The starting design is a 75-residue helical minibinder that sits against an acyl-CoA thioesterase from a Caldilineaceae bacterium, across the helices at either end of the target sequence.

Target: MSIREELLKQATVTTTIDVRFAETDAMGVAHHAAYVIWLETGRVAWLQRIGVPYTEIAAAGYHFAVTGLHVQYRSSAAFGDTVRLVSRMNKLRSRQIDFGYELYQAGSDVLLAAATSEHICVDLAGKMTRLPVVYLQRIEDGVLQLATALAS

Starting design: MNKFERLVEKYKEKLPLADIESPQAAVFVFLTKLMVYRKYKRGEYDKLSDKQKEIFDAIMGSGVDFDEALEEAEQ

Structure prediction before any mutation:
Amino acid sequence: MSIREELLKQATVTTTIDVRFAETDAMGVAHHAAYVIWLETGRVAWLQRIGVPYTEIAAAGYHFAVTGLHVQYRSSAAFGDTVRLVSRMNKLRSRQIDFGYELYQAGSDVLLAAATSEHICVDLAGKMTRLPVVYLQRIEDGVLQLATALAS
Amino acid sequence: MNKFERLVEKYKEKLPLADIESPQAAVFVFLTKLMVYRKYKRGEYDKLSDKQKEIFDAIMGSGVDFDEALEEAEQ
């Protein structure tokens, strides 16, 4: 594993999710599908924190199309719970971008779920394309700035 | 133990990493130093932030051969 790939995985961004009533069943337990939506919140927040907001990438005519998603559910989250979502980038290539996630009960190390998502870069016509080098460089630079701040 | 953890163990006394309780945090700090050093080696010193330049100064003052450390990490 390269230095860059390892640093990416260590450069985490934490997002807080308050479990909404609409996301739960009659027993107050969050539906498994709600976790998937929370993951999107996490990867968008990660890019925002890194200084390369997804909205900017999208405005330039590029999208990350989901090609794979895995969620390992460990424990339930309930209405009224707060979830601590930890997101990281697992892979950054010109055509492929992957994220990893861990979800915890807030204020604890109780793991609710672990997940990964795999993406390809596509243009506005949906055709696989290369993310421009400027965005790859800006993501790498943002990761190093985050790493610098966390190491202090 | 992965290779980055082994490298942290090798250099931890000279790169005050031994005081870092979490093995993951120690690897993170070490990799951050390596990447700052790599930017310097690529002629990109002027692109480093002020905090990153402080990290670079600490690297150069450490007595560690960062050319060797970087080579080992890239294997």

Binder helix 2 supplies most of the interface. Its Phe28, Val29, Leu31, Thr32, Met35 and Val36 cover a largely nonpolar target patch that includes Ile3, Leu7, Leu144, Ala147, Leu150 and Ala151, while its Lys39 forms a salt bridge with target Asp141. On one flank, binder Phe4 and Ala73 meet target Ile3; on the other, binder Lys51, Gln52 and Ile55 gather around target Thr148.

The structures and effects on binding described here are a prediction model's presumably reasonable estimates, not measurements. Each variant mutates the parent sequence, meaning the best binder design so far.

## Variant 1

Gln24Tyr with Thr32Trp is predicted to diminish binding. In the parent, binder Gln24 only grazes target Gln10, while Thr32 rests against target Ala147. The variant cannot be placed reliably, so its contacts are unknown, but tryptophan may be too large for the space that threonine occupies.

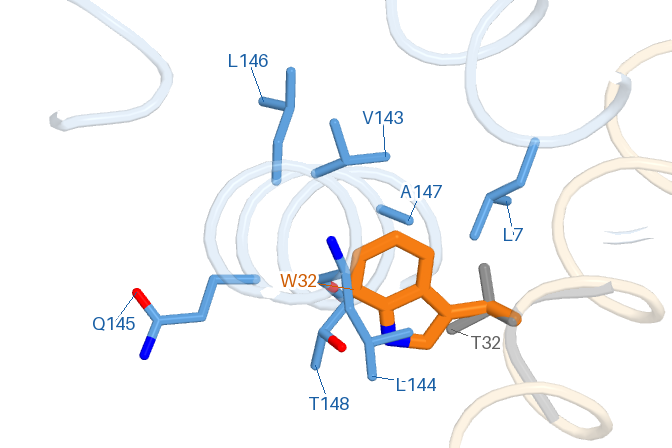
Thr32Trp overlaid on the parent's pose near target Leu144, Ala147 and Thr148, with the old side chain gray, the new one orange and target residues blue. Each close-up shows one of several predicted models, with close polar atoms joined by dashes; the discussion ignores those that don't recur across predictions.

## Variant 2

Leu34Ala, Lys51Arg and Glu74Leu give a far poorer predicted binder, with no dependable position on the target. Binder Leu34 and Glu74 hardly reach target Ile3 in the parent, whereas Lys51 lies against target Thr148 and hydrogen-bonds to Ser152. Arginine keeps the charge but may fit that spot less well, although any of the three mutations could be responsible.

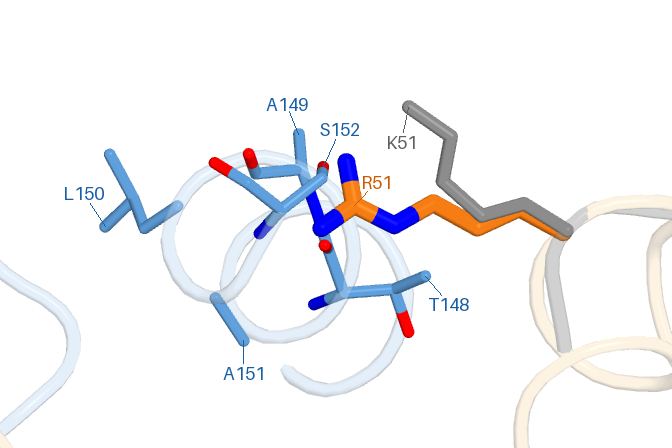
Lys51Arg overlaid on the parent's pose, beside target Thr148 through Ser152.

## Variant 3

With Phe4Tyr, Lys51Ser and Ile55Leu, the modelled interaction gets weaker. The parent's Phe4 contacts target Ile3 and Glu6, and its Lys51 and Ile55 both touch target Thr148. Shortening the lysine and moving the isoleucine's branch could loosen that flank, but the new arrangement is too uncertain to tell.

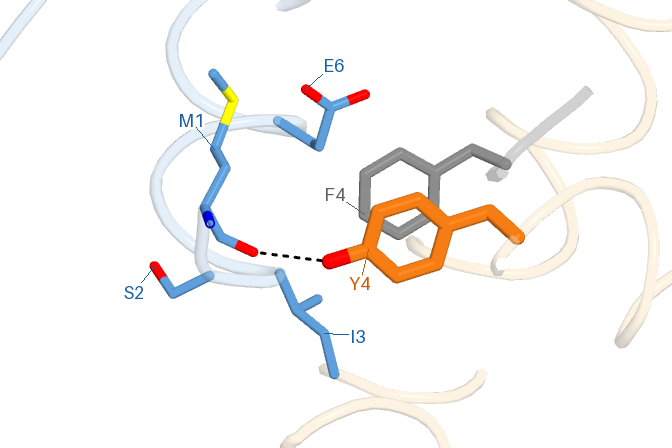
Phe4Tyr with target Met1, Ser2, Ile3 and Glu6.

## Variant 4

The variant carrying Met35Ile and Ile55Val is predicted to bind worse. In the parent, Met35 spans both target helices, reaching Ile3, Leu7 and Leu144, and binder Ile55 meets target Thr148. No trustworthy pose emerges for the variant. Both replacements are nonpolar but shorter, which suggests that reach matters as well as hydrophobicity.

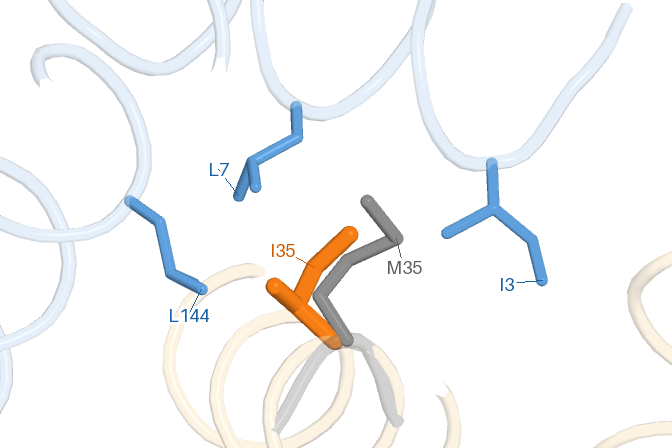
Met35Ile overlaid on the parent's pose, among target Ile3, Leu7 and Leu144.

## Variant 5

Phe28Tyr and Arg38Val leave predicted binding about the same. Binder Tyr28 keeps the ring's contacts with target Leu7, Gln10, Ala147 and Leu150 but loses Ala11. Val38 gives up a marginal contact with target Ile3, against which binder Leu34 now settles. These small shifts may offset one another, and the starting design remains the parent sequence.

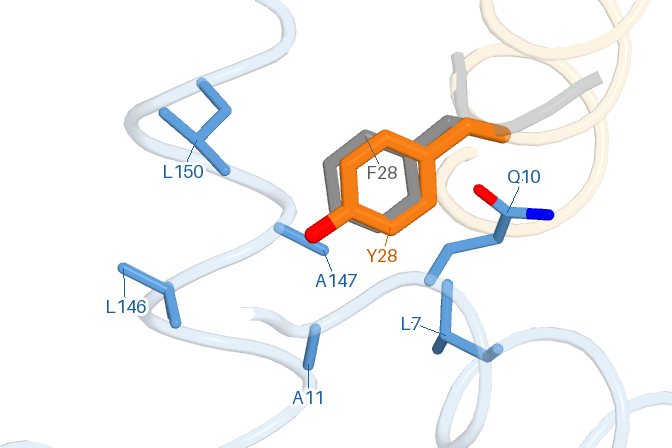
Phe28Tyr with target Leu7, Gln10, Ala11, Ala147 and Leu150.

## Variant 6

Together, Phe4Tyr, Leu31Asp and Leu70Val are predicted to diminish binding greatly. The parent's Leu31 lies against target Glu6 and Leu7, so aspartate would remove nonpolar surface and put a negative charge beside another. That is a plausible cause, though the variant has no reliable pose and also alters binder Phe4 and the peripheral Leu70, both near target Ile3.

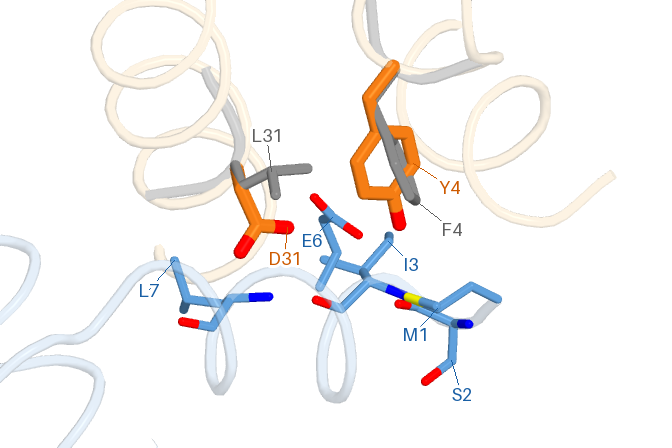
Phe4Tyr and Leu31Asp overlaid on the parent's pose, near target Ile3, Glu6 and Leu7.

## Variant 7

Lys3Met with Leu31Asn makes a poorer predicted binder, whose placement is uncertain. Binder Lys3 only brushes target Met1 in the parent, so suspicion falls on position 31. Asparagine is neutral but polar, and probably covers target Leu7 less well than leucine does.

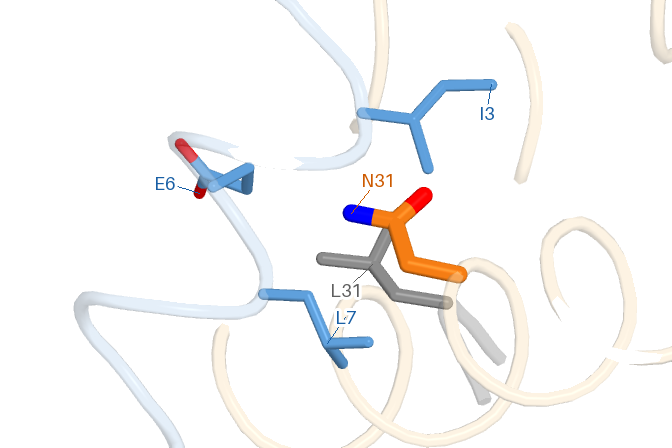
Leu31Asn with target Ile3, Glu6 and Leu7.

## Variant 8

The modelled interaction weakens with Leu31Ala, Arg38Lys and Ala73Glu. Without a credible new pose, the parent is the only guide. Alanine at binder position 31 would retreat from target Glu6 and Leu7, and glutamate at 73 would bring a charge against nonpolar target Ile3. The swap at 38 is chemically milder.

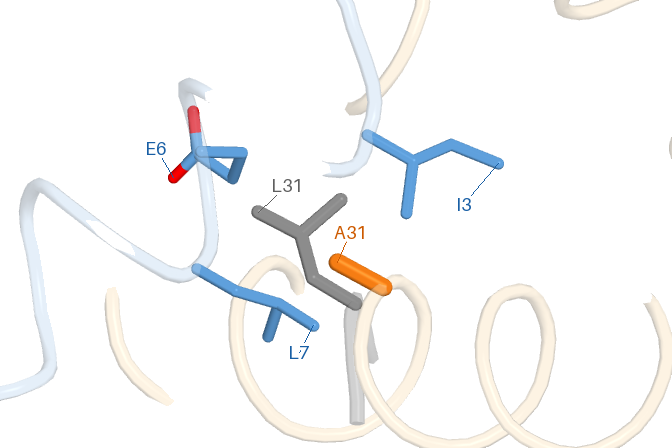
Leu31Ala with target Ile3, Glu6 and Leu7.

## Variant 9

Val27Glu and Thr32Ile are predicted to boost binding greatly, and this variant becomes the parent sequence. Binder Ile32 meets target Ala147 as threonine did, with a wholly nonpolar side chain that plausibly suits the patch better. Val27 had no steady contact, and Glu27 sits near the like charge of target Glu6, which does not explain a gain.

Elsewhere, binder Arg42 gains a salt bridge with target Glu140, Leu34 reaches target Ile3, and Phe28 trades target Ala11 for Ala151. Binder Val29 and Gln52 lose their packing against target Ala151 and Thr148, respectively. Neither mutation can be credited alone.

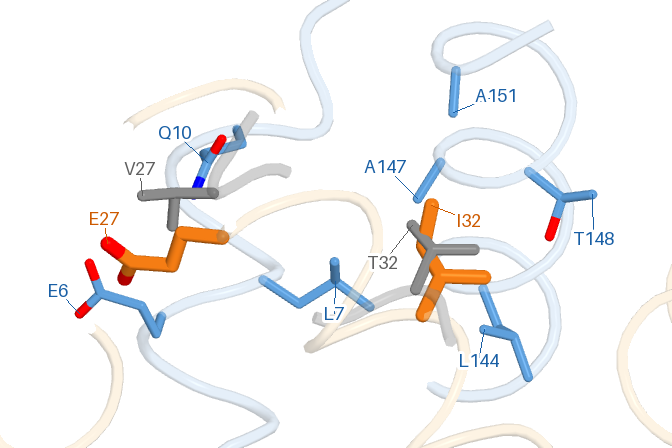
Thr32Ile and Val27Glu with target Glu6, Gln10, Leu144 and Ala147.

## Variant 10

Adding Phe28Leu, Leu31Ala and Val36Leu yields a design predicted to bind far worse than the new parent. Its contacts cannot be assigned with confidence. All three positions face the nonpolar patch in the parent, where Leu31 now touches target Ile3, Glu6 and Leu7. Losing that leucine is a recurring suspect, though it is not tested alone.

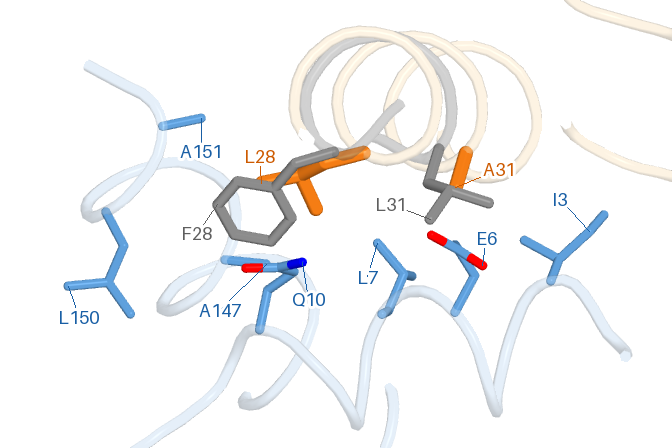
Phe28Leu and Leu31Ala with target Ile3, Leu7, Gln10 and Leu150.

## Variant 11

With Glu27Ile, Phe28Trp and Glu74Gln, the modelled interaction gets much weaker. Binder Trp28 loses target Leu7 while keeping the ring's other contacts, perhaps because the larger ring fits awkwardly. Ile27 removes the like charge near target Glu6 but finds no steady partner, and position 74 stays marginal. The salt bridge to target Glu140 passes from binder Arg42 to Arg38. These modest changes do not fully explain so large a drop.

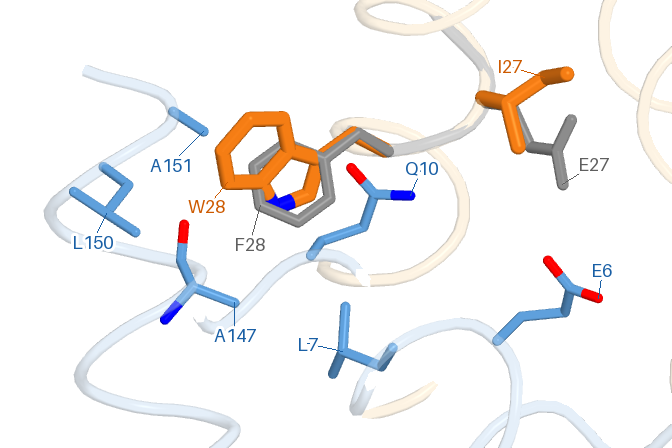
Phe28Trp and Glu27Ile with target Glu6, Leu7, Gln10 and Leu150.

## Variant 12

Lys3Gly and Glu27Asp produce a far poorer predicted binder that has no well-defined pose. In the parent, Lys3 scarcely touches target Met1 and Glu27 lies near target Glu6, so the contacts offer little explanation. Glycine and aspartate both favor helices less than the residues they replace, and may unsettle the binder itself.

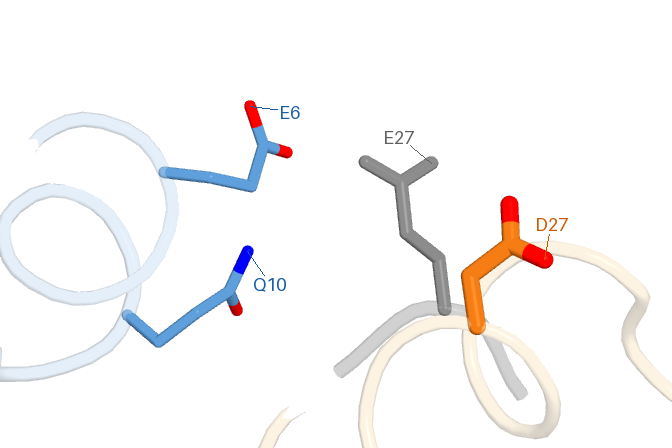
Glu27Asp with target Glu6 and Gln10.

## Variant 13

Leu31Glu, Ile32Ala and Glu74Lys are predicted to diminish binding sharply. The variant's position is unresolved, but in the parent's arrangement binder Glu31 would face target Ile3, Leu7 and the negative Glu6, while Ala32 would offer less surface to target Ala147. These seem likelier causes than the charge reversal at peripheral position 74.

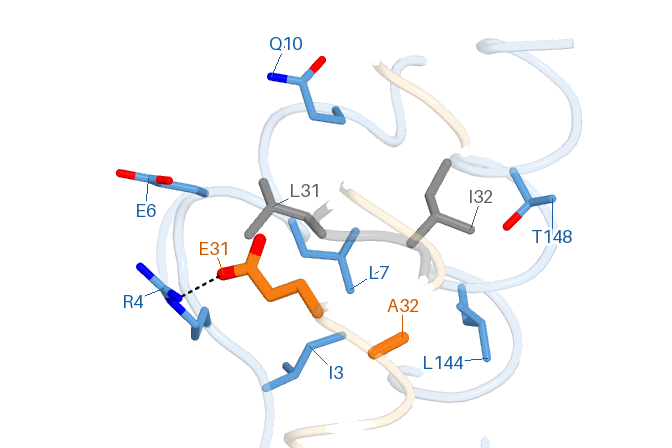
Leu31Glu and Ile32Ala with target Ile3, Glu6, Leu7, Leu144 and Thr148.

## Variant 14

The combination of Phe4Val, Phe28Tyr and Lys51Arg is predicted to bind far worse, and no convincing complex results. Valine would shrink the binder side chain that covers target Ser2, Ile3 and Glu6, and arginine would alter the contact with target Thr148. Tyr28 was tolerated in variant 5, which points toward the other mutations, although the parent has since changed.

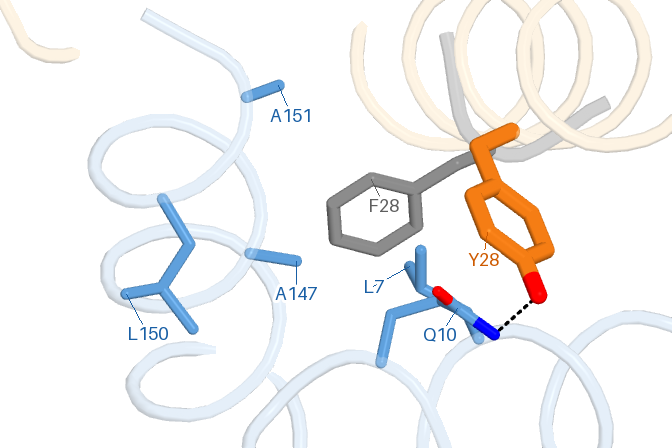
Phe28Tyr with target Leu7, Gln10, Ala147, Leu150 and Ala151.

## Variant 15

Pro16Gly and Phe28Leu make a better predicted binder, and both are carried forward. Binder Leu28 keeps target Gln10 and Ala151 but gives up Leu7, Ala147 and Leu150, and binder Lys39 loses its contact with target Leu144. Position 16 lies in a loop with no steady target contact before or after.

The contacts do not account for the gain; glycine may let the loop adjust. Since Phe28Leu also appeared in variant 10, its companions there look more responsible for that loss.

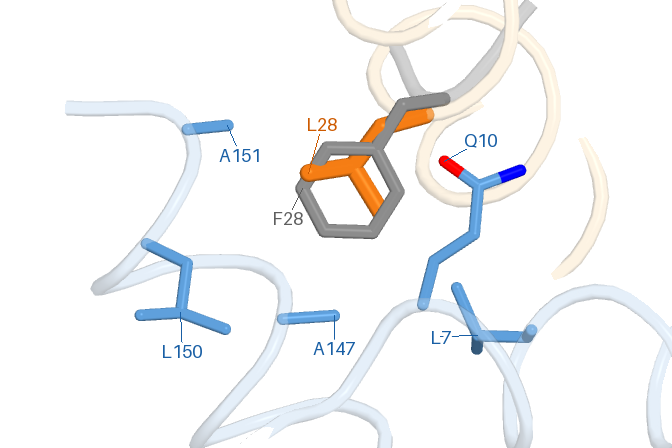
Phe28Leu with target Leu7, Gln10, Ala147, Leu150 and Ala151.

## Variant 16

With Ile32Val, Arg38Glu and Ser49Thr, the modelled interaction gets stronger, and all three enter the parent sequence. Binder Val32 stays on target Ala147 and exchanges Leu144 for Thr148. Where Arg38 only skimmed target Ile3, Glu38 forms a salt bridge with target Arg4, a plausible but unisolated source of the gain. Thr49, like serine, hardly touches target Gln145.

Binder Met35 and Arg42 also leave target Glu140 for the neighborhood of target Arg4, where the methionine packs and the arginine meets a like charge.

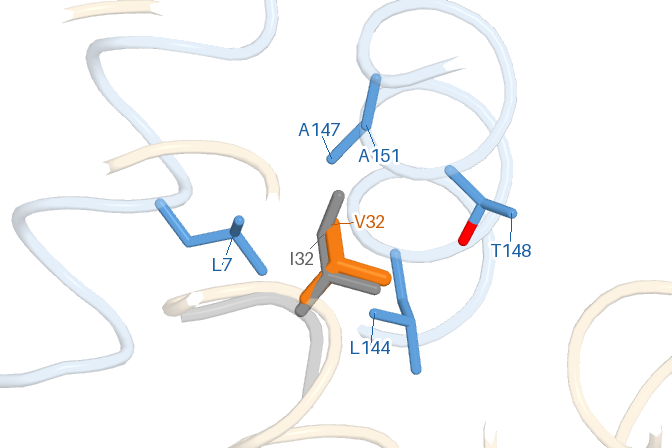
Ile32Val with target Leu7, Leu144, Ala147, Thr148 and Ala151.

## Variant 17

Val36Leu with Glu38Tyr is predicted to bind worse. Binder Tyr38 loses the salt bridge to target Arg4 and finds no steady replacement, consistent with a useful role for the negative charge. Leu36 still meets target Leu144, which gains binder Lys39 but loses Gln52, and binder Lys51 leaves target Thr148. Binder Glu44 moves away from the like charge of target Asp141, apparently without compensating.

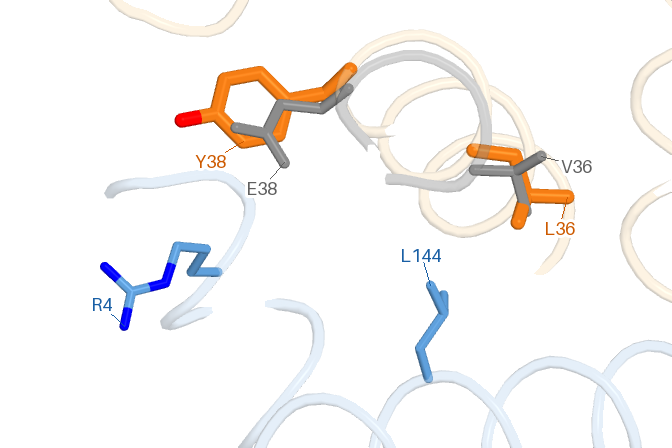
Val36Leu and Glu38Tyr with target Arg4 and Leu144.

## Variant 18

Val36Ile, Lys39Met and Arg42Gln are predicted to diminish binding. Binder Ile36 loses steady contact with target Leu144, and Met39 merely grazes that residue while forfeiting the salt bridge to target Asp141. Binder Glu38 also parts from target Arg4, as does Lys51 from target Thr148. The like-charge pairings of binder positions 42 and 44 disappear, but the lost attractions seem to outweigh that relief.

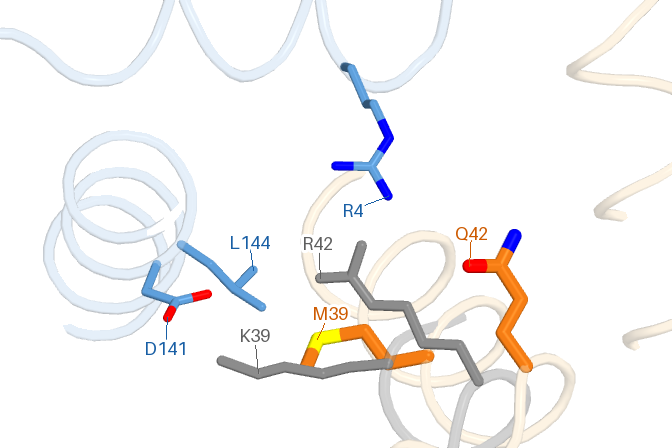
Lys39Met and Arg42Gln with target Arg4, Asp141 and Leu144.

## The final design and what the target favors

The best design is variant 16, which is predicted to bind far better than the start and has a confidently modelled interface. It carries Pro16Gly, Val27Glu, Phe28Leu, Thr32Val (by way of isoleucine), Arg38Glu and Ser49Thr.

Final design: MNKFERLVEKYKEKLGLADIESPQAAELVFLVKLMVYEKYKRGEYDKLTDKQKEIFDAIMGSGVDFDEALEEAEQ

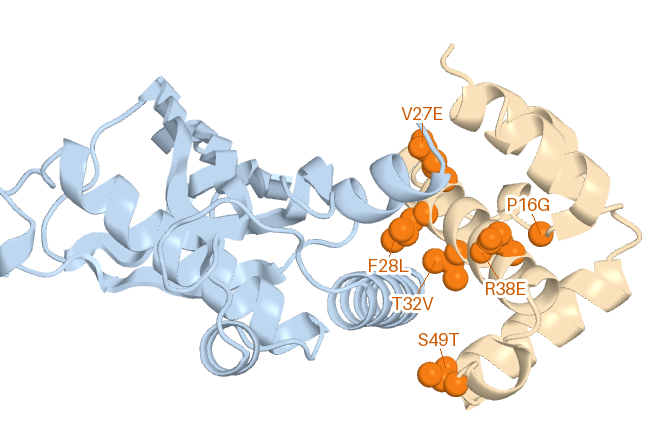
The final complex, with the target pale blue, the binder pale orange and side chains that differ from the start as orange spheres.

The predictions favor a nonpolar stripe along binder helix 2, though each positional preference is an inference from combined mutations. At its center, Leu31 covers target Ile3, Glu6 and Leu7, and the long Met35 reaches across to target Leu144, which Val36 also touches. Position 32 appears to suit valine or isoleucine against target Ala147. Leucine is enough at 28, where it meets target Gln10, Leu150 and Ala151 in the final model. On the flanks, the favored design keeps Phe4, Leu34 and Ala73 against target Ile3, and Lys51 and Gln52 at target Thr148.

Around that stripe, the predictions favor complementary charges, with binder Glu38 facing target Arg4 and binder Lys39 facing target Asp141. Some like charges at the rim are tolerated: binder Glu27 stays near target Glu6, and hydrogen-bonds to target Gln10 in the final model.

The predictions argue against small or polar residues at binder position 31, tryptophan at 28 or 32, a shorter side chain at 35, and giving up the salt bridges at 38 and 39.